The target is a bacterial DUF4242 domain-containing protein, with this sequence: MNKYIATHTFKSEALRTQYYEVAGSMAPADIKAMVTGDKAVCLKNWTNGEKSMKAYCQWEADSPEAIIEQLGDMNNFFHTESEEMNDEIDFTSM

Its site consists of two helical stretches, the short loop joining them and a neighbouring helical patch. The starting binder is an antibody Fv: VH: QVQLVQSGAEVKKPGASVKVSCKASGYNFEIHGLHWVRQAPGQGLEWMGYIIPVIHVTKYNEKFRGKATMTSDTSASTAYMELSSLRSDDTAVYYCARYSYKSRGLAYWGQGTTVTVSS VL: DIVMTQSPSTLSASVGDRVTITCKASQDVYKVLAWYQQKPGKAPKLLISDATKLQSGVPSRFSGSGSGTEFTLTISSLQPDDFATYFCQQLWASPMTFGQGTKLEIK

Computed backbone of the complex, before any changes:
Amino acid sequence: MNKYIATHTFKSEALRTQYYEVAGSMAPADIKAMVTGDKAVCLKNWTNGEKSMKAYCQWEADSPEAIIEQLGDMNNFFHTESEEMNDEIDFTSM
Amino acid sequence: QVQLVQSGAEVKKPGASVKVSCKASGYNFEIHGLHWVRQAPGQGLEWMGYIIPVIHVTKYNEKFRGKATMTSDTSASTAYMELSSLRSDDTAVYYCARYSYKSRGLAYWGQGTTVTVSS
Amino acid sequence: DIVMTQSPSTLSASVGDRVTITCKASQDVYKVLAWYQQKPGKAPKLLISDATKLQSGVPSRFSGSGSGTEFTLTISSLQPDDFATYFCQQLWASPMTFGQGTKLEIK
Repeated sequence: MNKYIATHTFKSEALRTQYYEVAGSMAPADIKAMVTGDKAVCLKNWTNGEKSMKAYCQWEADSPEAIIEQLGDMNNFFHTESEEMNDEIDFTSM
Repeated sequence: QVQLVQSGAEVKKPGASVKVSCKASGYNFEIHGLHWVRQAPGQGLEWMGYIIPVIHVTKYNEKFRGKATMTSDTSASTAYMELSSLRSDDTAVYYCARYSYKSRGLAYWGQGTTVTVSS
Repeated sequence: DIVMTQSPSTLSASVGDRVTITCKASQDVYKVLAWYQQKPGKAPKLLISDATKLQSGVPSRFSGSGSGTEFTLTISSLQPDDFATYFCQQLWASPMTFGQGTKLEIK
């Protein structure tokens, strides 16, 4: 698997609202299961509610297509663009 | 104004089935999680599961898998829960309740449907 | 399953008292916990979500605190309308279990 940063851009403000209702209705552990598969695993998610038309995820995945496949019905709310990002510096571990 | 109106009380014999309805109004039915919660006489609350129609998600408490079936009809803004092979220990009040992201909990409840299973 | 244990199971108190109800989770539920009030023959009413977030229309004498595995509901000055049964619920993981309830009775 390779490391990716995925950018999710909501298709509209209405679909952003629907996404937060849908995702917020799931137990967080159920969301984890939904984004954990054999070919793609979401490690972190960043959102900012009504302040942003974007959300970001850190993935380990076989490909950008594997990320799209793992997201399933969530793709109805946003477009996803993934960029491979292999090198990391964690300043908190130094 | 958000409302959840449930079907009336039911008296059933062991081995029968029952289908409880929960008609929603005042909100976009398909994008909110609708939960089912039961309360046996003199007992606490027991979470049964939820349904999120727009993404076709249904999550069951494993205790009720095979006993309860949750469905919805978006055109009627109505959720259903069917209980099969009823036993006396299925006697309870069954609630539907709506989750919302704003409330971060079950802020709206139906009035409850009493299901009594007796010989 | 995450077991939610409330204490006490029954609490007798007088109008004006400060009341504390505790909810303990068998594993970490972070802050994903709600408190409900239920009166006889009525559906539960959401009071507090995310451990500390007071719901609209709920009196400010109600407050919640805690995170992780221990949570507290506090009523700062008990009113006649507050005699009811109280439940916590974790919404971190399915099944989204409730505590067994705390019945608050008039002394």

All complex structures here are predicted, and the effects on binding are computed from them rather than measured. Numbering runs sequentially along each chain. Binder residues are marked heavy or light, and all others belong to the target.

At the start, the heavy chain covers target Gln18 to Ser25 and reaches Asp73, Met74 and Phe77. The light chain meets Ala27, Pro28 and Ala29, and both chains hydrogen-bond to Asp30.

The first variant swaps heavy histidine 32 to lysine and heavy glycine 33 to threonine, in CDR-H1. The histidine rests on target Glu21 and hydrogen-bonds to it, while the glycine backbone bonds to Ser25. Carrying both swaps, the binder is predicted to be weaker than the starting design, which stays. The lysine forms a salt bridge with Glu21 and the threonine bonds to Ser25, but heavy Ile52 leaves Ser25 and heavy Tyr101 loses its packing against Tyr20 and Glu21. Added bulk may displace these neighbours, though neither swap can be blamed alone.

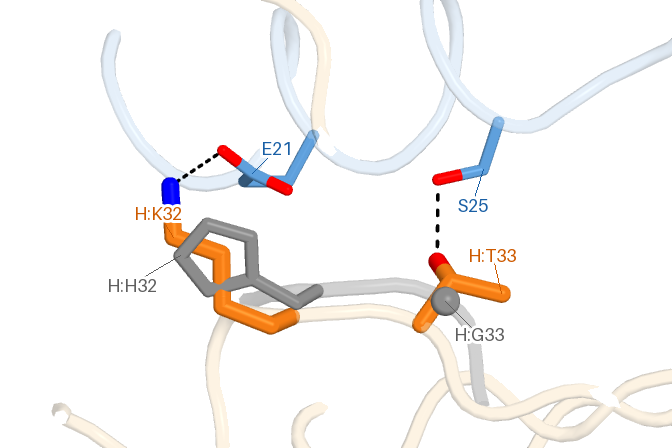
Heavy histidine 32 to lysine and glycine 33 to threonine, with the old binder laid onto the new pose, old side chains gray, new ones orange, and target Glu21 and Ser25 blue. Throughout, dashed lines are the polar contacts of just the one model drawn; the text counts only contacts that most of the models share.

The next swap is heavy serine 100 to asparagine, in CDR-H3, where the serine only grazes target Glu21. The binder bearing it is expected to engage the target less tightly than the starting design. The asparagine finds no steady contact, and the backbone of heavy Tyr101 loses its hydrogen bond to Glu21. The serine may therefore matter through the shape of the loop.

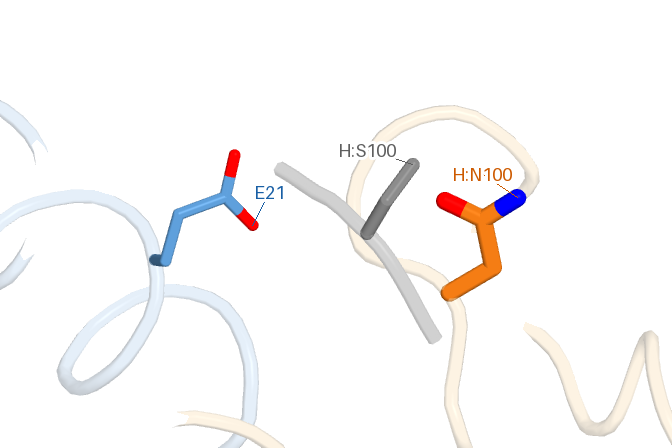
Heavy serine 100 to asparagine, near target Glu21.

Another variant pairs heavy histidine 32 to tyrosine with heavy tyrosine 99 to asparagine. The histidine bonds to target Glu21, while the old CDR-H3 tyrosine lies against Gly24 and Ser25 and bonds to the Gly24 backbone. Our model estimates that the pair boosts binding greatly, making this the best design so far, and both swaps are carried forward.

Heavy Tyr32 keeps the Glu21 contacts, and heavy Asn99 hydrogen-bonds to Ser25. Heavy Tyr50 gains a bond to the Ala27 backbone, and heavy Arg104 bonds to the Ala23 backbone and settles against Gly24. In exchange, heavy Lys59 loses its salt bridge with Asp30, and heavy Tyr101 its Tyr20 contact and Glu21 bond. The smaller asparagine plausibly lets the binder fit the target's backbone more closely, but the two swaps share the credit.

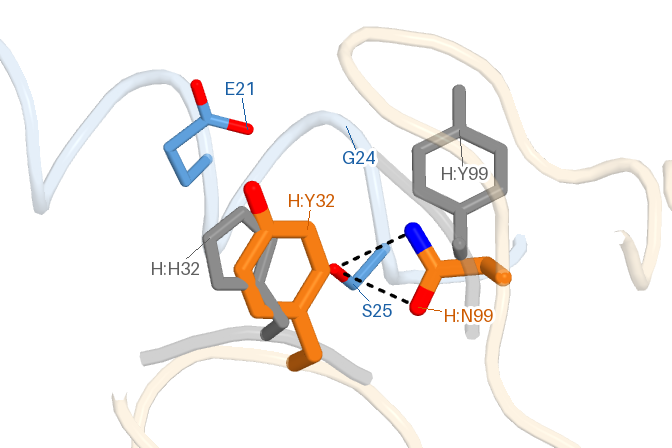
Heavy tyrosine 99 to asparagine and histidine 32 to tyrosine, with target Glu21, Gly24 and Ser25.

Heavy valine 54 to aspartate, in CDR-H2, comes with light alanine 93 to tryptophan, in CDR-L3. The valine brushes target Val22, Asp73, Asn76 and Phe77, and the alanine brushes Ala27 and Ala29. This variant's predicted affinity decreases relative to the best design so far. The tryptophan leans on Ala29 and the heavy chain gains contacts with Val22 and Met26, but light Val32 loses Pro28 and the aspartate makes little contact. A negative charge near Phe77 and Asp73 could be costly, as could the tryptophan's bulk.

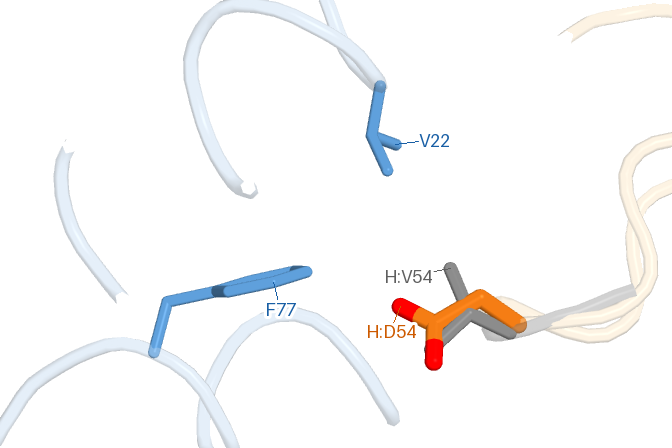
Heavy valine 54 to aspartate, beside target Val22 and Phe77.

Heavy tyrosine 32 to arginine replaces a ring that lies against target Glu21 and hydrogen-bonds to it. With this swap, the modelled hold on the target is essentially unchanged, and the tyrosine stays. The arginine makes a salt bridge with Glu21, while Ser25 loses its contact with heavy Ile52 and its bond to heavy Asn99. The charge pairing may simply offset those losses.

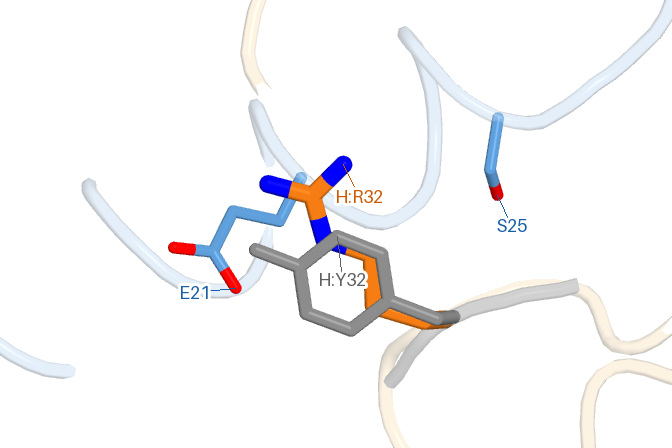
Heavy tyrosine 32 to arginine, with target Glu21 and Ser25.

In CDR-H2, heavy valine 57 to leucine alters a side chain that hardly reaches target Met26. Carrying leucine, the binder is predicted to be stronger than the best design so far, and the swap is carried forward. The leucine packs against Met26, heavy Ile55 joins it there, and heavy Ile31 picks up Val22. One more carbon seems to close a gap, helping to bury the nonpolar methionine.

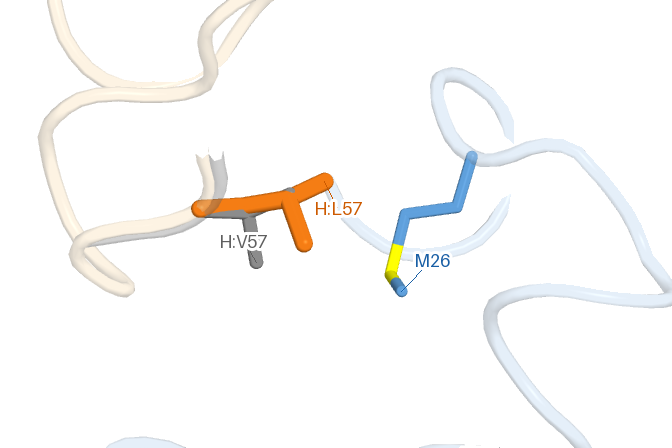
Heavy valine 57 to leucine, next to target Met26.

The next variant combines heavy glycine 33 to leucine with heavy tyrosine 101 to methionine. The glycine now only skims target Ser25, and the tyrosine rests on Glu21. The binder bearing both is expected to engage the target far less tightly than the best design so far. The leucine presses on Val22, Ser25 and Met26, while the methionine scarcely meets Glu21. Heavy Asn99 and heavy Lys102 gain bonds to Glu21, but heavy Tyr32 loses its own, heavy Ile31 leaves Val22 and heavy Tyr50 leaves Met26. The leucine may act as a wedge, although losing the aromatic ring could also contribute.

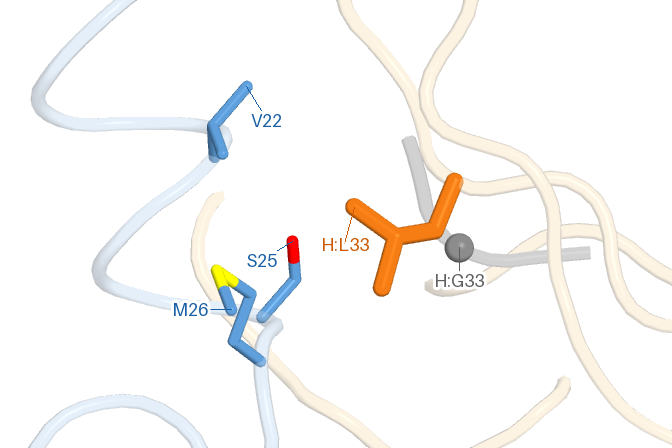
Heavy glycine 33 to leucine, with target Val22, Ser25 and Met26.

Heavy arginine 104 to tyrosine is tried with light tryptophan 92 to tyrosine. The arginine, in CDR-H3, bonds to the backbone of target Ala23 and Met26 and lies along Gly24, Met26 and Pro28. The tryptophan, in CDR-L3, covers Pro28 and shares a backbone-to-backbone hydrogen bond with Ala29. Our model estimates that the pair leaves binding about the same, so neither is kept. Heavy Tyr104 retains only the Pro28 packing, while light Tyr92 keeps the tryptophan's contacts and adds packing on Ala29. That addition and a new bond from the heavy Ile31 backbone to Ser25 may compensate for the arginine.

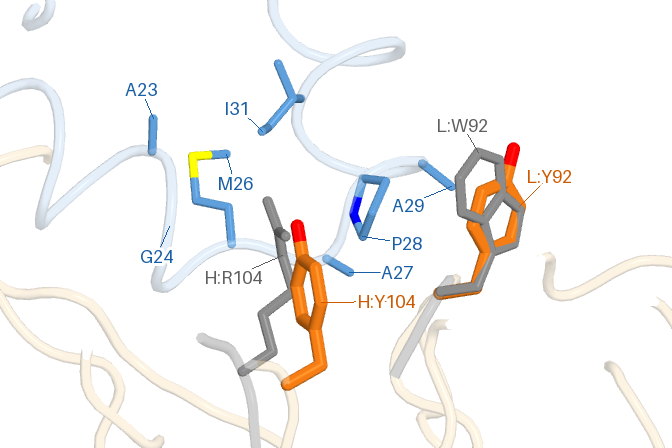
Heavy arginine 104 and light tryptophan 92, each swapped to tyrosine, around target Ala23, Gly24, Met26, Pro28 and Ala29.

Heavy isoleucine 55 to tryptophan comes with light leucine 91 to phenylalanine. The isoleucine sits among target Val22, Met26, Asp73 and Phe77, and the leucine lightly touches Ala27 and Pro28. The variant's computed affinity falls below that of the best design so far. The tryptophan additionally reaches Tyr19, Met34 and Met74, and the phenylalanine meets Ala27. However, heavy Tyr50 loses its Met26 contact and Ala27 bond, and heavy Ile31 loses Val22. The larger rings appear to gain their contacts at the expense of the existing fit.

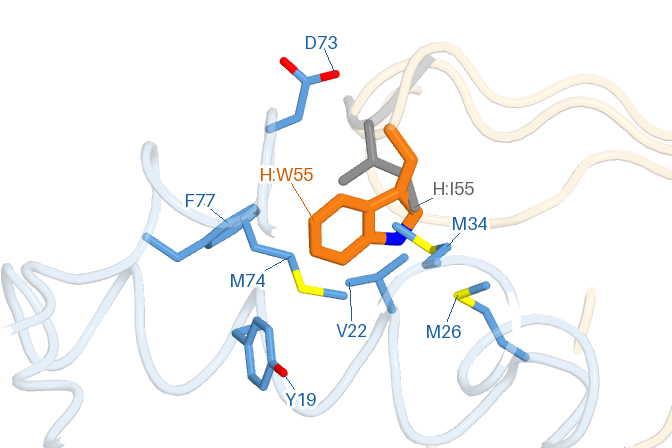
Heavy isoleucine 55 to tryptophan, among target Tyr19, Val22, Met26, Met34, Asp73, Met74 and Phe77.

Another variant joins heavy arginine 104 to lysine with light tryptophan 92 to tyrosine. Both old residues touch target Pro28, with the arginine bonding to Ala23 and Met26 and the tryptophan to Ala29. With these swaps, the predicted hold is much the same, and neither is adopted. The lysine bonds to the Gly24 backbone and runs along Met26, Ala27 and Pro28, while the tyrosine again covers Pro28 and Ala29. The target's backbone seems to offer alternative partners to a flexible hydrogen-bond donor.

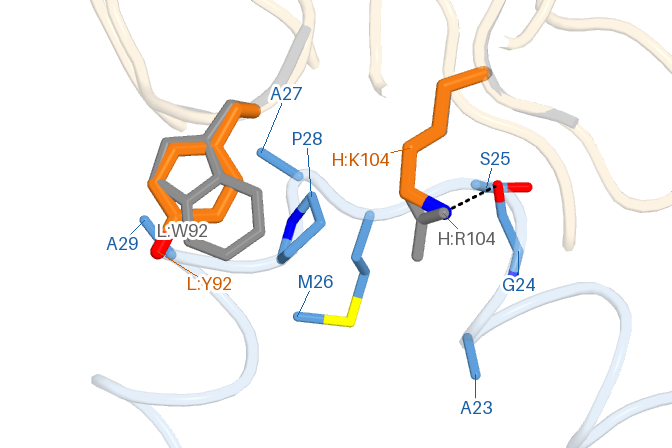
Heavy arginine 104 to lysine and light tryptophan 92 to tyrosine, along target Ala23 through Ala29.

Heavy arginine 104 to histidine is paired with light serine 94 to histidine. The arginine reaches from target Ala23 to Pro28, and the serine hydrogen-bonds to Asp30. Carrying both histidines, the binder is predicted to be about as strong as the best design so far, which stays. Light His94 preserves the Asp30 bond, and heavy His104 packs only against Pro28. The heavy Ile31 backbone again gains a bond to Ser25, perhaps balancing the lost arginine bonds.

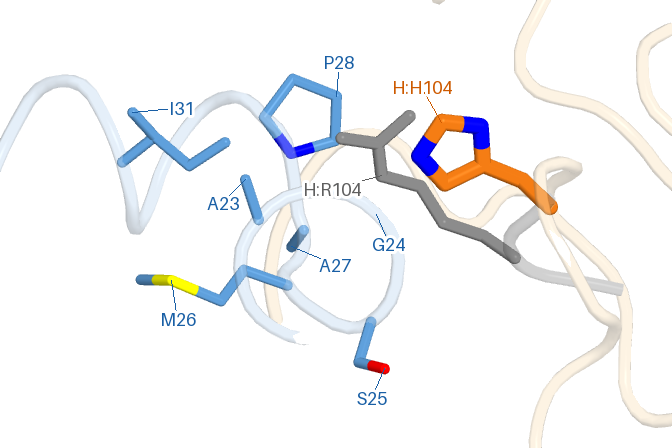
Heavy arginine 104 to histidine, with target Ala23 through Pro28 and target Ile31.

Light tryptophan 92 to tyrosine is then tried alone, at its contact with target Pro28 and Ala29. The binder bearing it is expected to engage the target about as tightly as the best design so far, and the tryptophan stays. The tyrosine keeps the Pro28 packing and backbone bond, and its extra Ala29 contact brings no evident benefit. This suggests that the heavy Arg104 swaps earlier paired with it are also close to neutral.

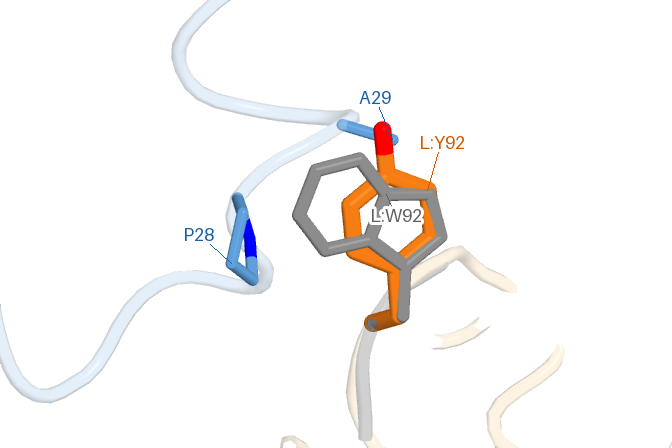
Light tryptophan 92 to tyrosine, beside target Pro28 and Ala29.

Heavy glycine 33 to leucine now comes with heavy asparagine 99 to histidine. The glycine grazes target Ser25, while the asparagine packs against it and hydrogen-bonds to it. Our model estimates that this pair diminishes binding sharply. The histidine bonds to the Ser25 backbone, and the leucine contacts Ser25 and Met26. Once more, heavy Tyr32 loses its Glu21 bond, heavy Ile31 loses Val22 and heavy Tyr50 loses Met26. The same losses with a different partner swap point to crowding by the leucine, without isolating it.

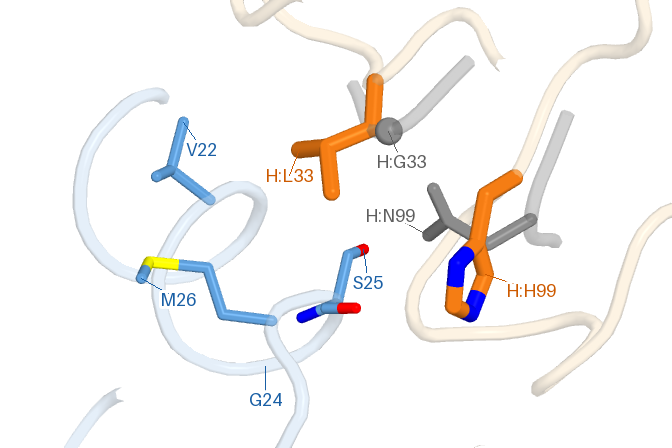
Heavy asparagine 99 to histidine and glycine 33 to leucine, with target Val22, Gly24, Ser25 and Met26.

Light tryptophan 92 to arginine puts a charged side chain in place of the ring over target Pro28. This variant's predicted affinity roughly matches that of the best design so far, and it is not kept. The arginine still lies against Pro28, and the Ala29 bond survives. That bond joins two backbones, which probably explains some of the tolerance here.

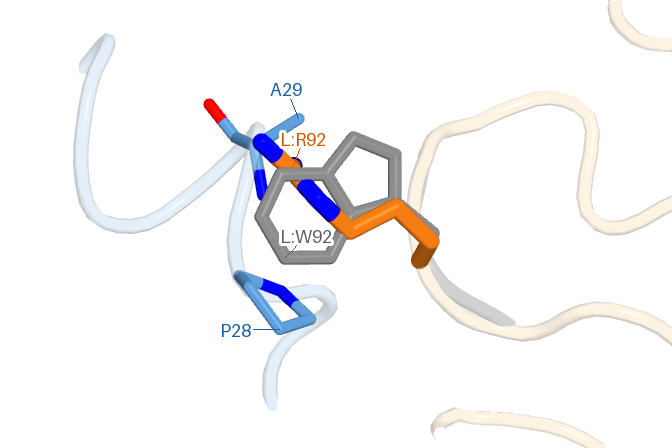
Light tryptophan 92 to arginine, beside target Pro28 and Ala29.

In CDR-H2, heavy histidine 56 to glycine changes a residue that hydrogen-bonds to target Asp73. With glycine, the modelled hold on the target loosens. Only a faint contact with Asp73 remains, and the other contacts are unchanged. The missing bond is the likeliest cause, although glycine may also make the loop more flexible.

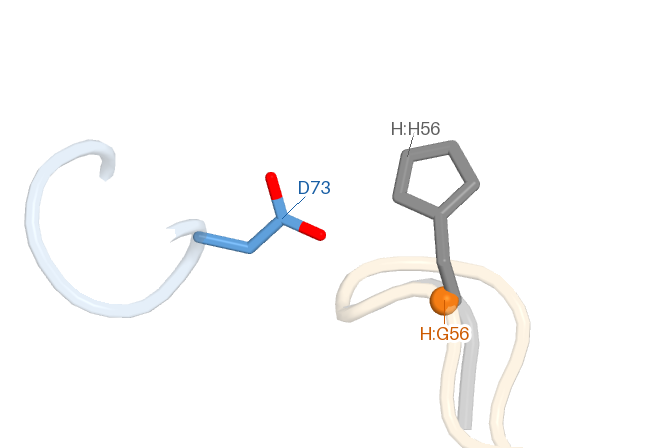
Heavy histidine 56 to glycine, near target Asp73.

Heavy serine 103 to leucine changes a CDR-H3 residue that just brushes target Gly24. Carrying leucine, the binder is predicted to be little different from the best design so far, so the serine stays. The leucine makes the same marginal contact, apparently finding nothing to bury. Heavy Tyr32 loses its Glu21 bond, which suggests that this bond alone is not decisive.

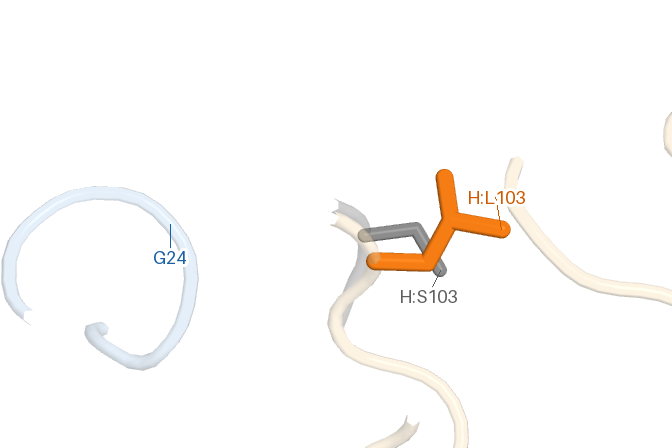
Heavy serine 103 to leucine, near target Gly24.

Heavy serine 103 to glutamate places a charge at the same glancing contact with target Gly24. The binder bearing it is expected to engage the target about as tightly as the best design so far, and the swap is not kept. The glutamate hardly touches Gly24, and heavy Ile31 loses Val22. The position probably lies too far toward the rim for its chemistry to matter much.

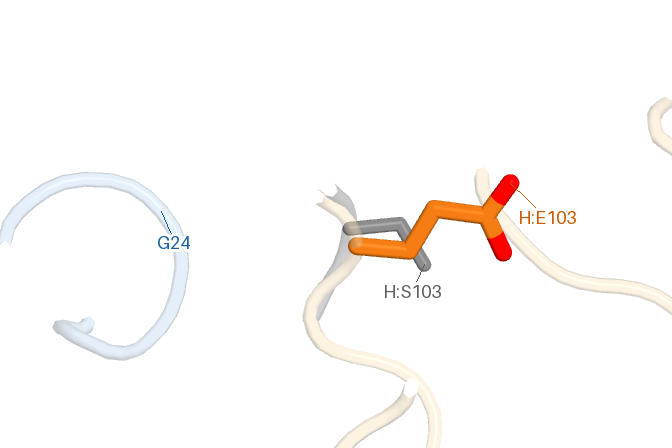
Heavy serine 103 to glutamate, near target Gly24.

The best design overall carries heavy histidine 32 to tyrosine, heavy tyrosine 99 to asparagine and heavy valine 57 to leucine. It is predicted to bind far better than the start, and its interface is modelled with confidence. Its sequence is: VH: QVQLVQSGAEVKKPGASVKVSCKASGYNFEIYGLHWVRQAPGQGLEWMGYIIPVIHLTKYNEKFRGKATMTSDTSASTAYMELSSLRSDDTAVYYCARNSYKSRGLAYWGQGTTVTVSS VL: DIVMTQSPSTLSASVGDRVTITCKASQDVYKVLAWYQQKPGKAPKLLISDATKLQSGVPSRFSGSGSGTEFTLTISSLQPDDFATYFCQQLWASPMTFGQGTKLEIK

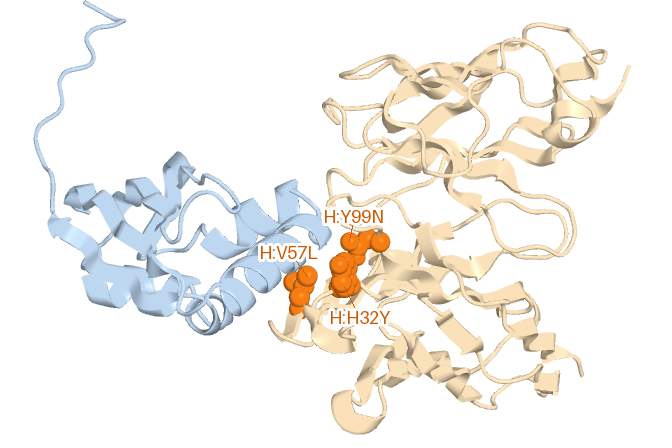
The whole final complex, with the target pale blue, the binder pale orange and the side chains that differ from the start as orange spheres.

The predictions favor a close fit around target Ser25 and Met26. The largest gain comes jointly from a compact polar asparagine at heavy 99, bonding to Ser25, and a tyrosine at heavy 32 against Glu21, where arginine does about as well. The nonpolar surface of Val22, Met26 and Phe77 suits the aliphatic heavy Ile31, heavy Ile52, heavy Val54, heavy Ile55 and heavy Leu57, the last improving on valine by itself. Target Asp73 favors a hydrogen-bond partner at heavy 56, while heavy Tyr50 and light Ser94 supply partners for Asp30.

There is more freedom toward target Pro28, where light 92 and heavy 104 accept aromatic or long basic side chains that still cover the proline. Heavy 103 also tolerates both swaps tried.

The predictions argue for keeping glycine at heavy 33, since every variant that enlarges it fares worse, though always alongside another swap. They also disfavor asparagine at heavy 100, aspartate at heavy 54 combined with tryptophan at light 93, and large rings at heavy 55 and light 91 together. In these models, an added salt bridge or broader contact brings no gain when it pulls neighbouring residues away from Ser25 and Met26.